An arginine on a loop of methionine–tRNA ligase is the most distinctive residue of this site, offering a positive charge, a long aliphatic stalk and an accessible backbone. The starting binder is a helical miniprotein of 65 residues. Every structure and binding outcome here is a computational prediction, not a measurement.

Target: MMDNITFEDFQKMDLRVAEIISCEDVEGADKLYKLTIDVGEVRTIVAGIKQFYKKEALVGKKIVVVANLEPRKIRGIMSHGMLLAASNDSHTSVVLLTLDKDIASGSRIS

Starting binder: SELMRRIIAELKELREEYEDMVKQMGREMAVFYLFGDGAESYLRKQGASPEEIKALLNKFFPELQ

Predicted starting complex, target first:
């Protein structure tokens, strides 16, 4: 069990609705997709969900992202944010968080 | 060989990314993003022999053996 955080700490995360616009393989990395997403603006993220989702199931899907994660280079691609997913302890099942009802890309999640 | 030269050049670049990723998200996630199922598995998929894998990991990623 992890320590408690303050509400102020929680508020530091910029959680947003994003829509997956396109999905590409990453050369040399068989676990990764390069995703182009609309989070109220267009940007790129790298996600390790390839073994759990086909591209067809991803394009058009609305997901939850942390939009203000410090950018990082992953396999030569600059990743600007991170999607949220649920996983079991063994990481043999990874399931994306999505929206129960339609809402605009870029909507804040709190 | 040409294959080994390509793999070595790639490992040098991956070493830099790895060090940054470990600082940000830990060793396990860095291995996942860069190597998938592990550095040995990755090198085998690239065509390295068991002996070459041992030498390459000892040189570039000794902490992953």
């Amino acid at each position: 069990m992890m320590d408690n955080i303050t509400f102020e700490d929680f508020q530091k995360m910029d959680l947003r609705v994003a829509e997956i616009i396109s999905c590409e393989d990453v050369e040399g990395a068989d676990k990764l997709y390069k995703l182009t997403i609309d989070v109220g603006e267009v940007r790129t993220i790298v996600a390790g969900i390839k073994q759990f989702y086909k591209k067809e199931a991803l394009v058009g899907k609305k997901i939850v992202v942390v939009a203000n994660l410090e950018p990082r280079k992953i396999r030569g691609i600059m990743s600007h944010g991170m999607l949220l997913a649920a996983s079991n302890d063994s990481h043999t099942s990874v399931v994306l968080l999505t929206l129960d009802k339609d809402i605009a890309s870029g909507s804040r999640i709190s | 060989s040409e294959l080994m030269r390509r793999i070595i050049a790639e490992l040098k670049e991956l070493r830099e990314e790895y060090e940054d990723m470990v600082k940000q998200m830990g060793r396990e996630m860095a291995v996942f993003y860069l190597f998938g199922d592990g550095a040995e598995s990755y090198l085998r998929k690239q065509g390295a022999s068991p002996e070459e894998i041992k030498a390459l990991l000892n040189k570039f990623f000794p902490e992953l053996q």

That arginine is the target's R75. It follows the strand R72–K73–I74, and another target loop supplies D30, K31 and L32. Each step changes the incumbent, the best design so far, and is judged against it.

## Step 1: M25Y, K45H, E52L

Binder M25, in helix 1, packs against target R72. K45, in helix 3, forms a salt bridge with target D30, while E52, in helix 4, has no steady contact. The variant is predicted to lose much of its affinity. No reliable pose emerges. Histidine probably weakens the charge pairing, but no single change can be blamed.

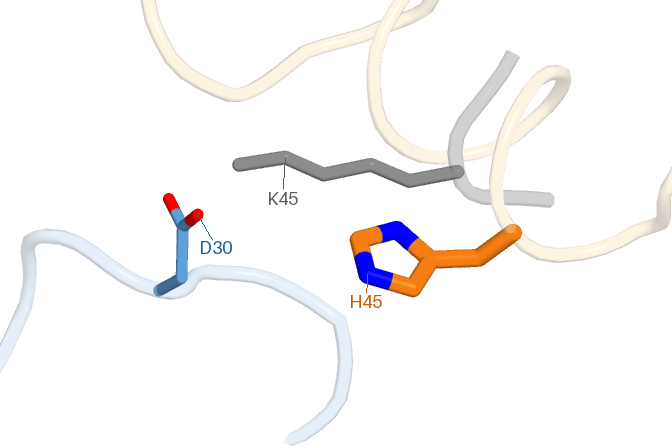
K45H near target D30, overlaid on the earlier pose, with the old side chain gray, the new one orange and target residues blue. Here and below, any dashes link polar atoms that lie close in one sampled model; the text follows the consensus of the predictions, so the two can differ.

## Step 2: G36Y

G36, in a binder loop, grazes target D30 and K31. Variant G36Y behaves as a severely compromised binder in the model. Its placement is uncertain. The ring may lack room, or the loop may need glycine's backbone freedom.

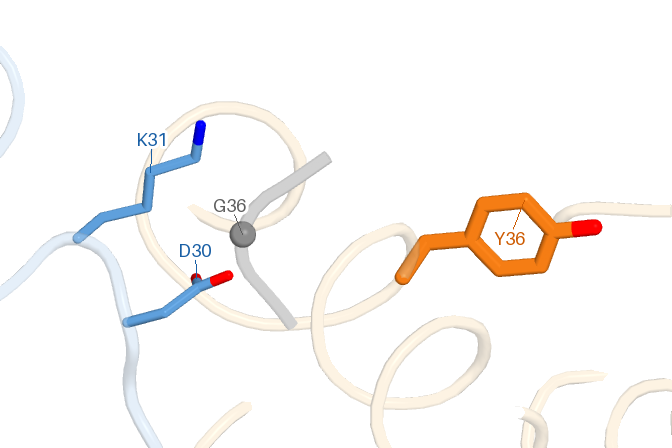
G36Y near target D30 and K31, overlaid on the earlier pose.

## Step 3: L14F, E17K

In helix 1, L14 rests on target R75. E17 lies against target K73 and R75 and hydrogen-bonds to the backbone of R75 and G76. The predicted binding outcome is a large loss. No dependable complex forms. Lysine brings positive charge to a basic patch, and phenylalanine may crowd R75; either could be responsible.

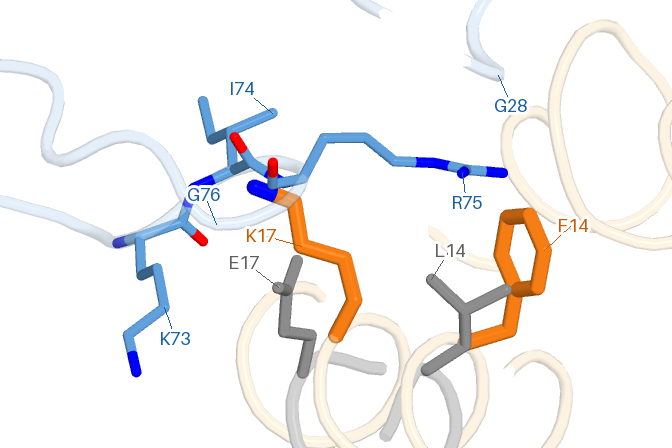
E17K and L14F near target K73, I74, R75 and G76, overlaid on the earlier pose.

## Step 4: E10S, F32M, D37N

E10, in helix 1, forms a salt bridge with target R75, and loop residue D37 forms one with target K31. F32, in helix 2, lies against target K31 and G48. For predicted binding, the set is strongly detrimental. The model cannot place the variant reliably. Acidic groups and an aromatic face disappear together, so their costs cannot be separated.

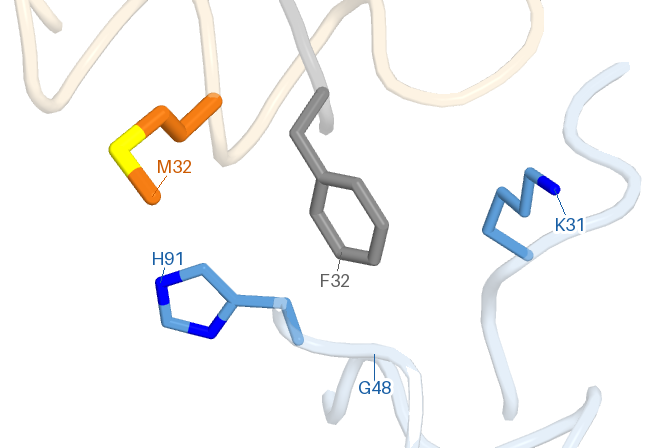
F32M near target K31, G48 and H91, overlaid on the earlier pose.

## Step 5: L14E, F32L

Binder L14 contacts target R75, and F32 contacts target K31 and G48. With these changes in place, the binder is expected to fall far short of the incumbent. The pose is unresolved. Glutamate could in principle pair with arginine, but nonpolar packing may matter more here, and the smaller leucine at 32 may also contribute.

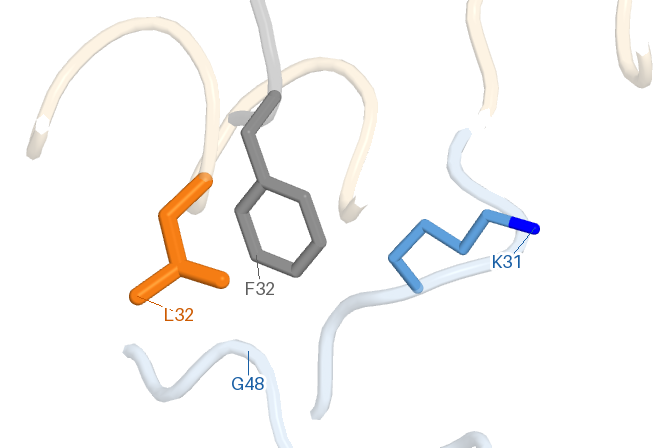
F32L beside target K31 and G48.

## Step 6: L34I

L34, in helix 2, makes a backbone hydrogen bond with target R75. The L34I variant is predicted to lose affinity. The bond survives, so the contacts do not explain the loss. Isoleucine's branch near the backbone may suit the helix less well.

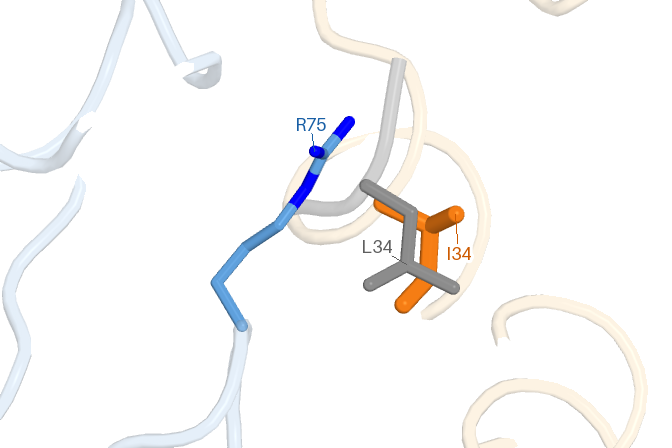
L34I beside target R75.

## Step 7: E13M

E13, in helix 1, has no steady contact with the target. Variant E13M behaves as an improved binder in the model and becomes the incumbent. M13 packs against target R75. Its flexible, nonpolar side chain probably covers part of the arginine that glutamate leaves unused.

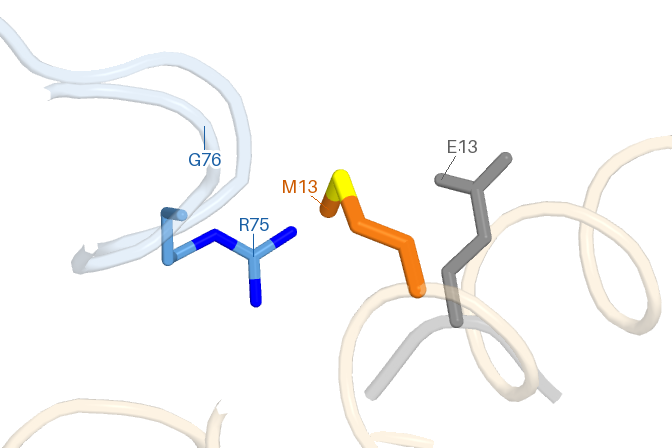
E13M beside target R75 and G76.

## Step 8: L14E, M21L

In helix 1, L14 sits against target R75 and M21 against target I74. The predicted binding outcome is a heavy loss. No trustworthy pose results. L14E has now appeared in two such variants, which casts suspicion on it without isolating it.

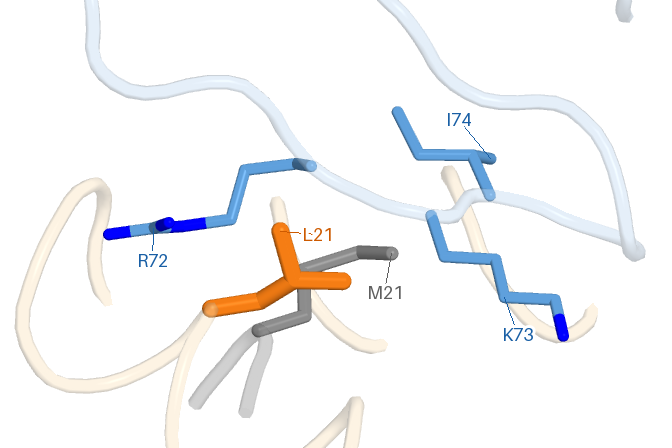
M21L beside target R72, K73 and I74.

## Step 9: M21L, M25F, Y42S

Binder M21 contacts target I74, while M25 now only brushes target M82. Y42, in helix 3, hydrogen-bonds to target R75. For predicted binding, the combination is beneficial, and all three changes carry forward.

L21 packs against target R72 and I74, F25 meets R72, and binder L34 gains contact with I74. S42 retains only a faint touch on R75. Better nonpolar coverage of the strand plausibly outweighs the lost hydrogen bond, though the credit cannot be divided. The acceptance of leucine at 21 also points further to L14E as the problem in step 8.

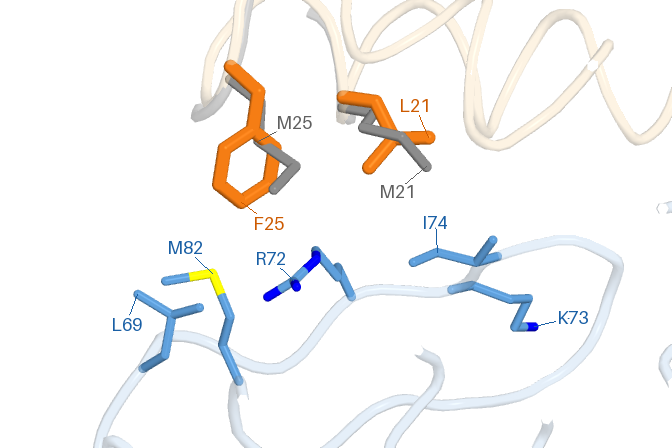
M21L and M25F beside target L69, R72, K73, I74 and M82.

## Step 10: E10K, Q24S, K45E

Binder E10 pairs with target R75, and K45 with target D30. Q24, in helix 1, skims target E70 and R72. With these changes in place, the binder is predicted to underperform the incumbent.

Both salt bridges vanish: K10 hardly reaches R75, and E45 has no steady partner. Binder L21 also loses R72. In exchange, S24 hydrogen-bonds to R72, while binder S42 contacts target G28 and hydrogen-bonds to R75. These gains apparently fail to offset the lost contacts and the like charges now near each other.

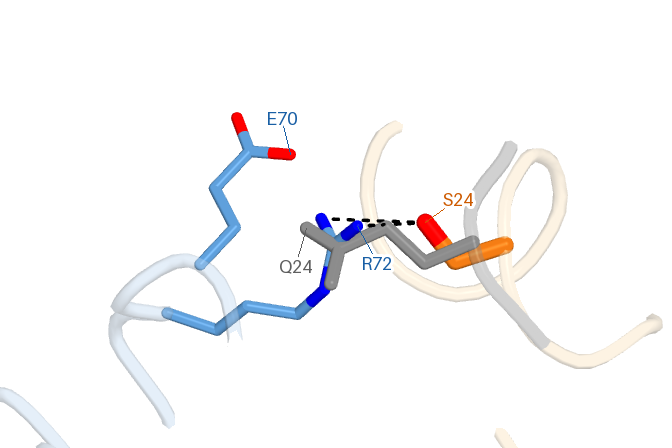
Q24S beside target E70 and R72.

## Step 11: L21G, F25D, K45Y

Binder L21 covers target R72 and I74, F25 lies on R72, and K45 pairs with target D30. The variant is expected to lose affinity sharply. It has no reliable pose. The changes strip nonpolar surface, remove the charge facing D30 and put glycine in a helix, any of which could hurt.

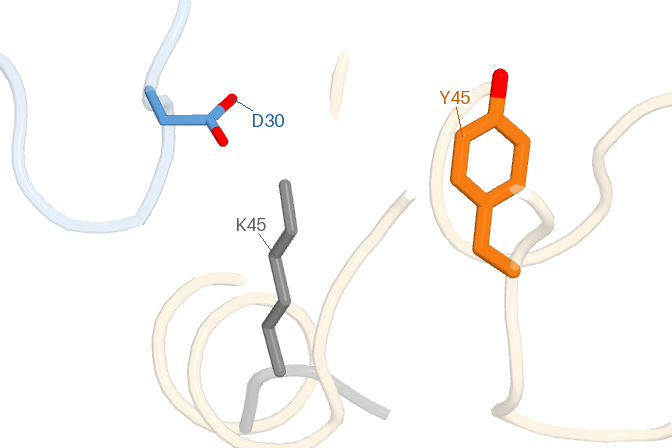
K45Y near target D30, overlaid on the earlier pose.

## Step 12: E10L

Binder E10 holds a salt bridge with target R75. In the model, variant E10L behaves as a binder roughly equivalent to the incumbent, which stays. L10 makes only marginal contact with R75. The salt bridge therefore seems dispensable, and its loss alone probably does not explain steps 4 and 10.

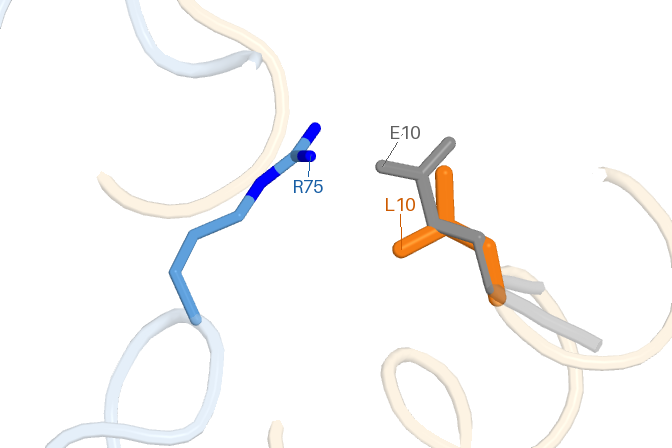
E10L beside target R75.

## Step 13: L21E, D37G

Binder L21 rests on target R72 and I74, and D37 pairs with target K31. The predicted binding outcome is a large loss. The variant cannot be placed with confidence. A charge against I74 is a likely cost, as is the missing partner for K31.

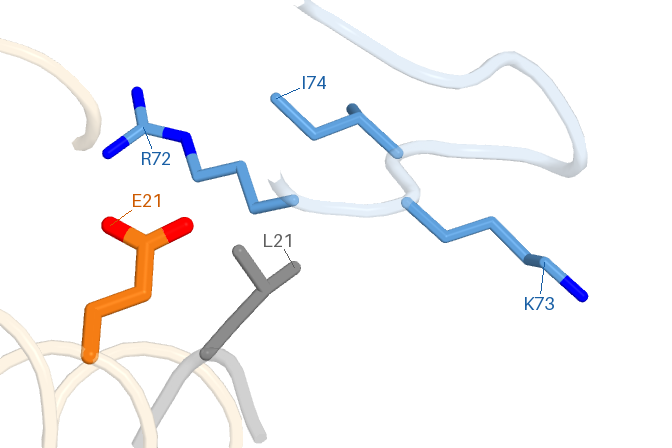
L21E beside target R72, K73 and I74.

## Step 14: L21Y

The same binder leucine, against target R72 and I74, now changes alone. For predicted binding, L21Y is strongly detrimental. No settled pose appears. Since methionine and leucine both fit, the bulky, rigid ring is probably too much for this space.

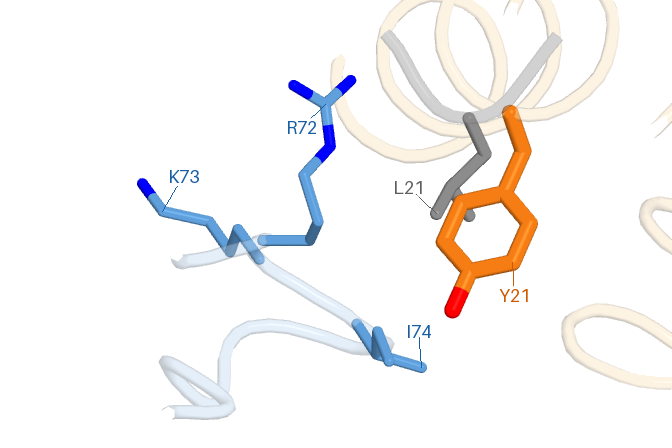
L21Y beside target R72, K73 and I74.

## Step 15: F25Q, A39P

Binder F25 lies against target R72, while A39, in helix 3, has no steady contact. With both changes in place, the binder is predicted to outbind the incumbent, and it takes over.

Q25 keeps the packing on R72 and adds a hydrogen bond, and binder Y33 gains a hydrogen bond to R72 too. Glutamine's amide can accept a bond from arginine, which may explain the gain. P39 has no steady contact either, but could help by shaping the helix near the preceding loop.

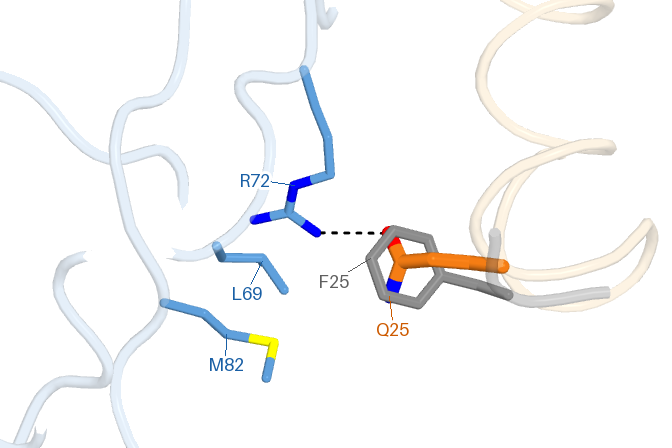
F25Q beside target L69, R72 and M82.

## Step 16: Q24T, L34Q

Binder Q24 lightly touches target E70, P71 and R72. L34 packs against target I74 and keeps its backbone hydrogen bond with R75. The variant is predicted to lose affinity. T24 still grazes E70 and R72, while Q34 retains the hydrogen bond but loses I74. That lost packing is a plausible cause, though the threonine may share the blame.

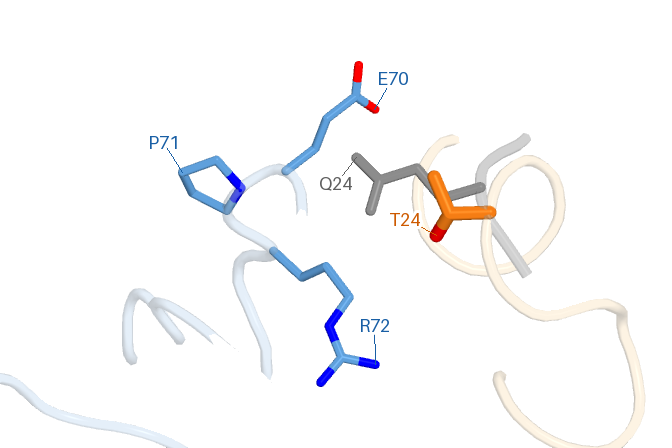
Q24T beside target E70, P71 and R72.

## The final design

The best design comes from step 15 and differs from the start by E13M, M21L, M25Q, A39P and Y42S. It is predicted to bind far better than the start, with a confidently modelled interface.

Final binder: SELMRRIIAELKMLREEYEDLVKQQGREMAVFYLFGDGPESSLRKQGASPEEIKALLNKFFPELQ

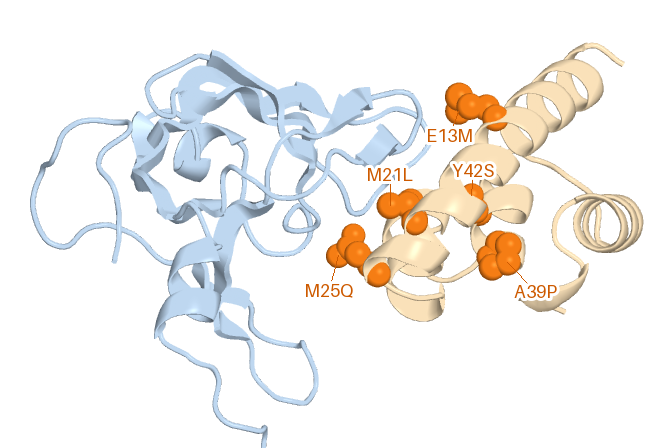
The final complex, with the target pale blue, the binder pale orange and side chains that differ from the start as orange spheres.

## What this target wants

The predictions favor nonpolar side chains around target R75, supplied by binder M13 and L14, with E17 bonding to the backbone of R75 and G76. The salt bridge from binder E10 appears optional, and the best design does without Y42.

Along the target strand, they favor a medium aliphatic residue at binder 21 and leucine at 34 against I74, with Q25 and Y33 both packing and hydrogen-bonding on R72. At the other target loop, the best design keeps binder F32 against K31 and G48, D37 opposite K31, and K45 opposite D30.

The clearest changes to avoid are tyrosine at binder 21 or 36 and isoleucine at 34, each predicted to hurt on its own. Charge at 14 or 21, lysine at 17, and loss of F32, D37 or K45 also look unfavorable, though these are tested only alongside other changes.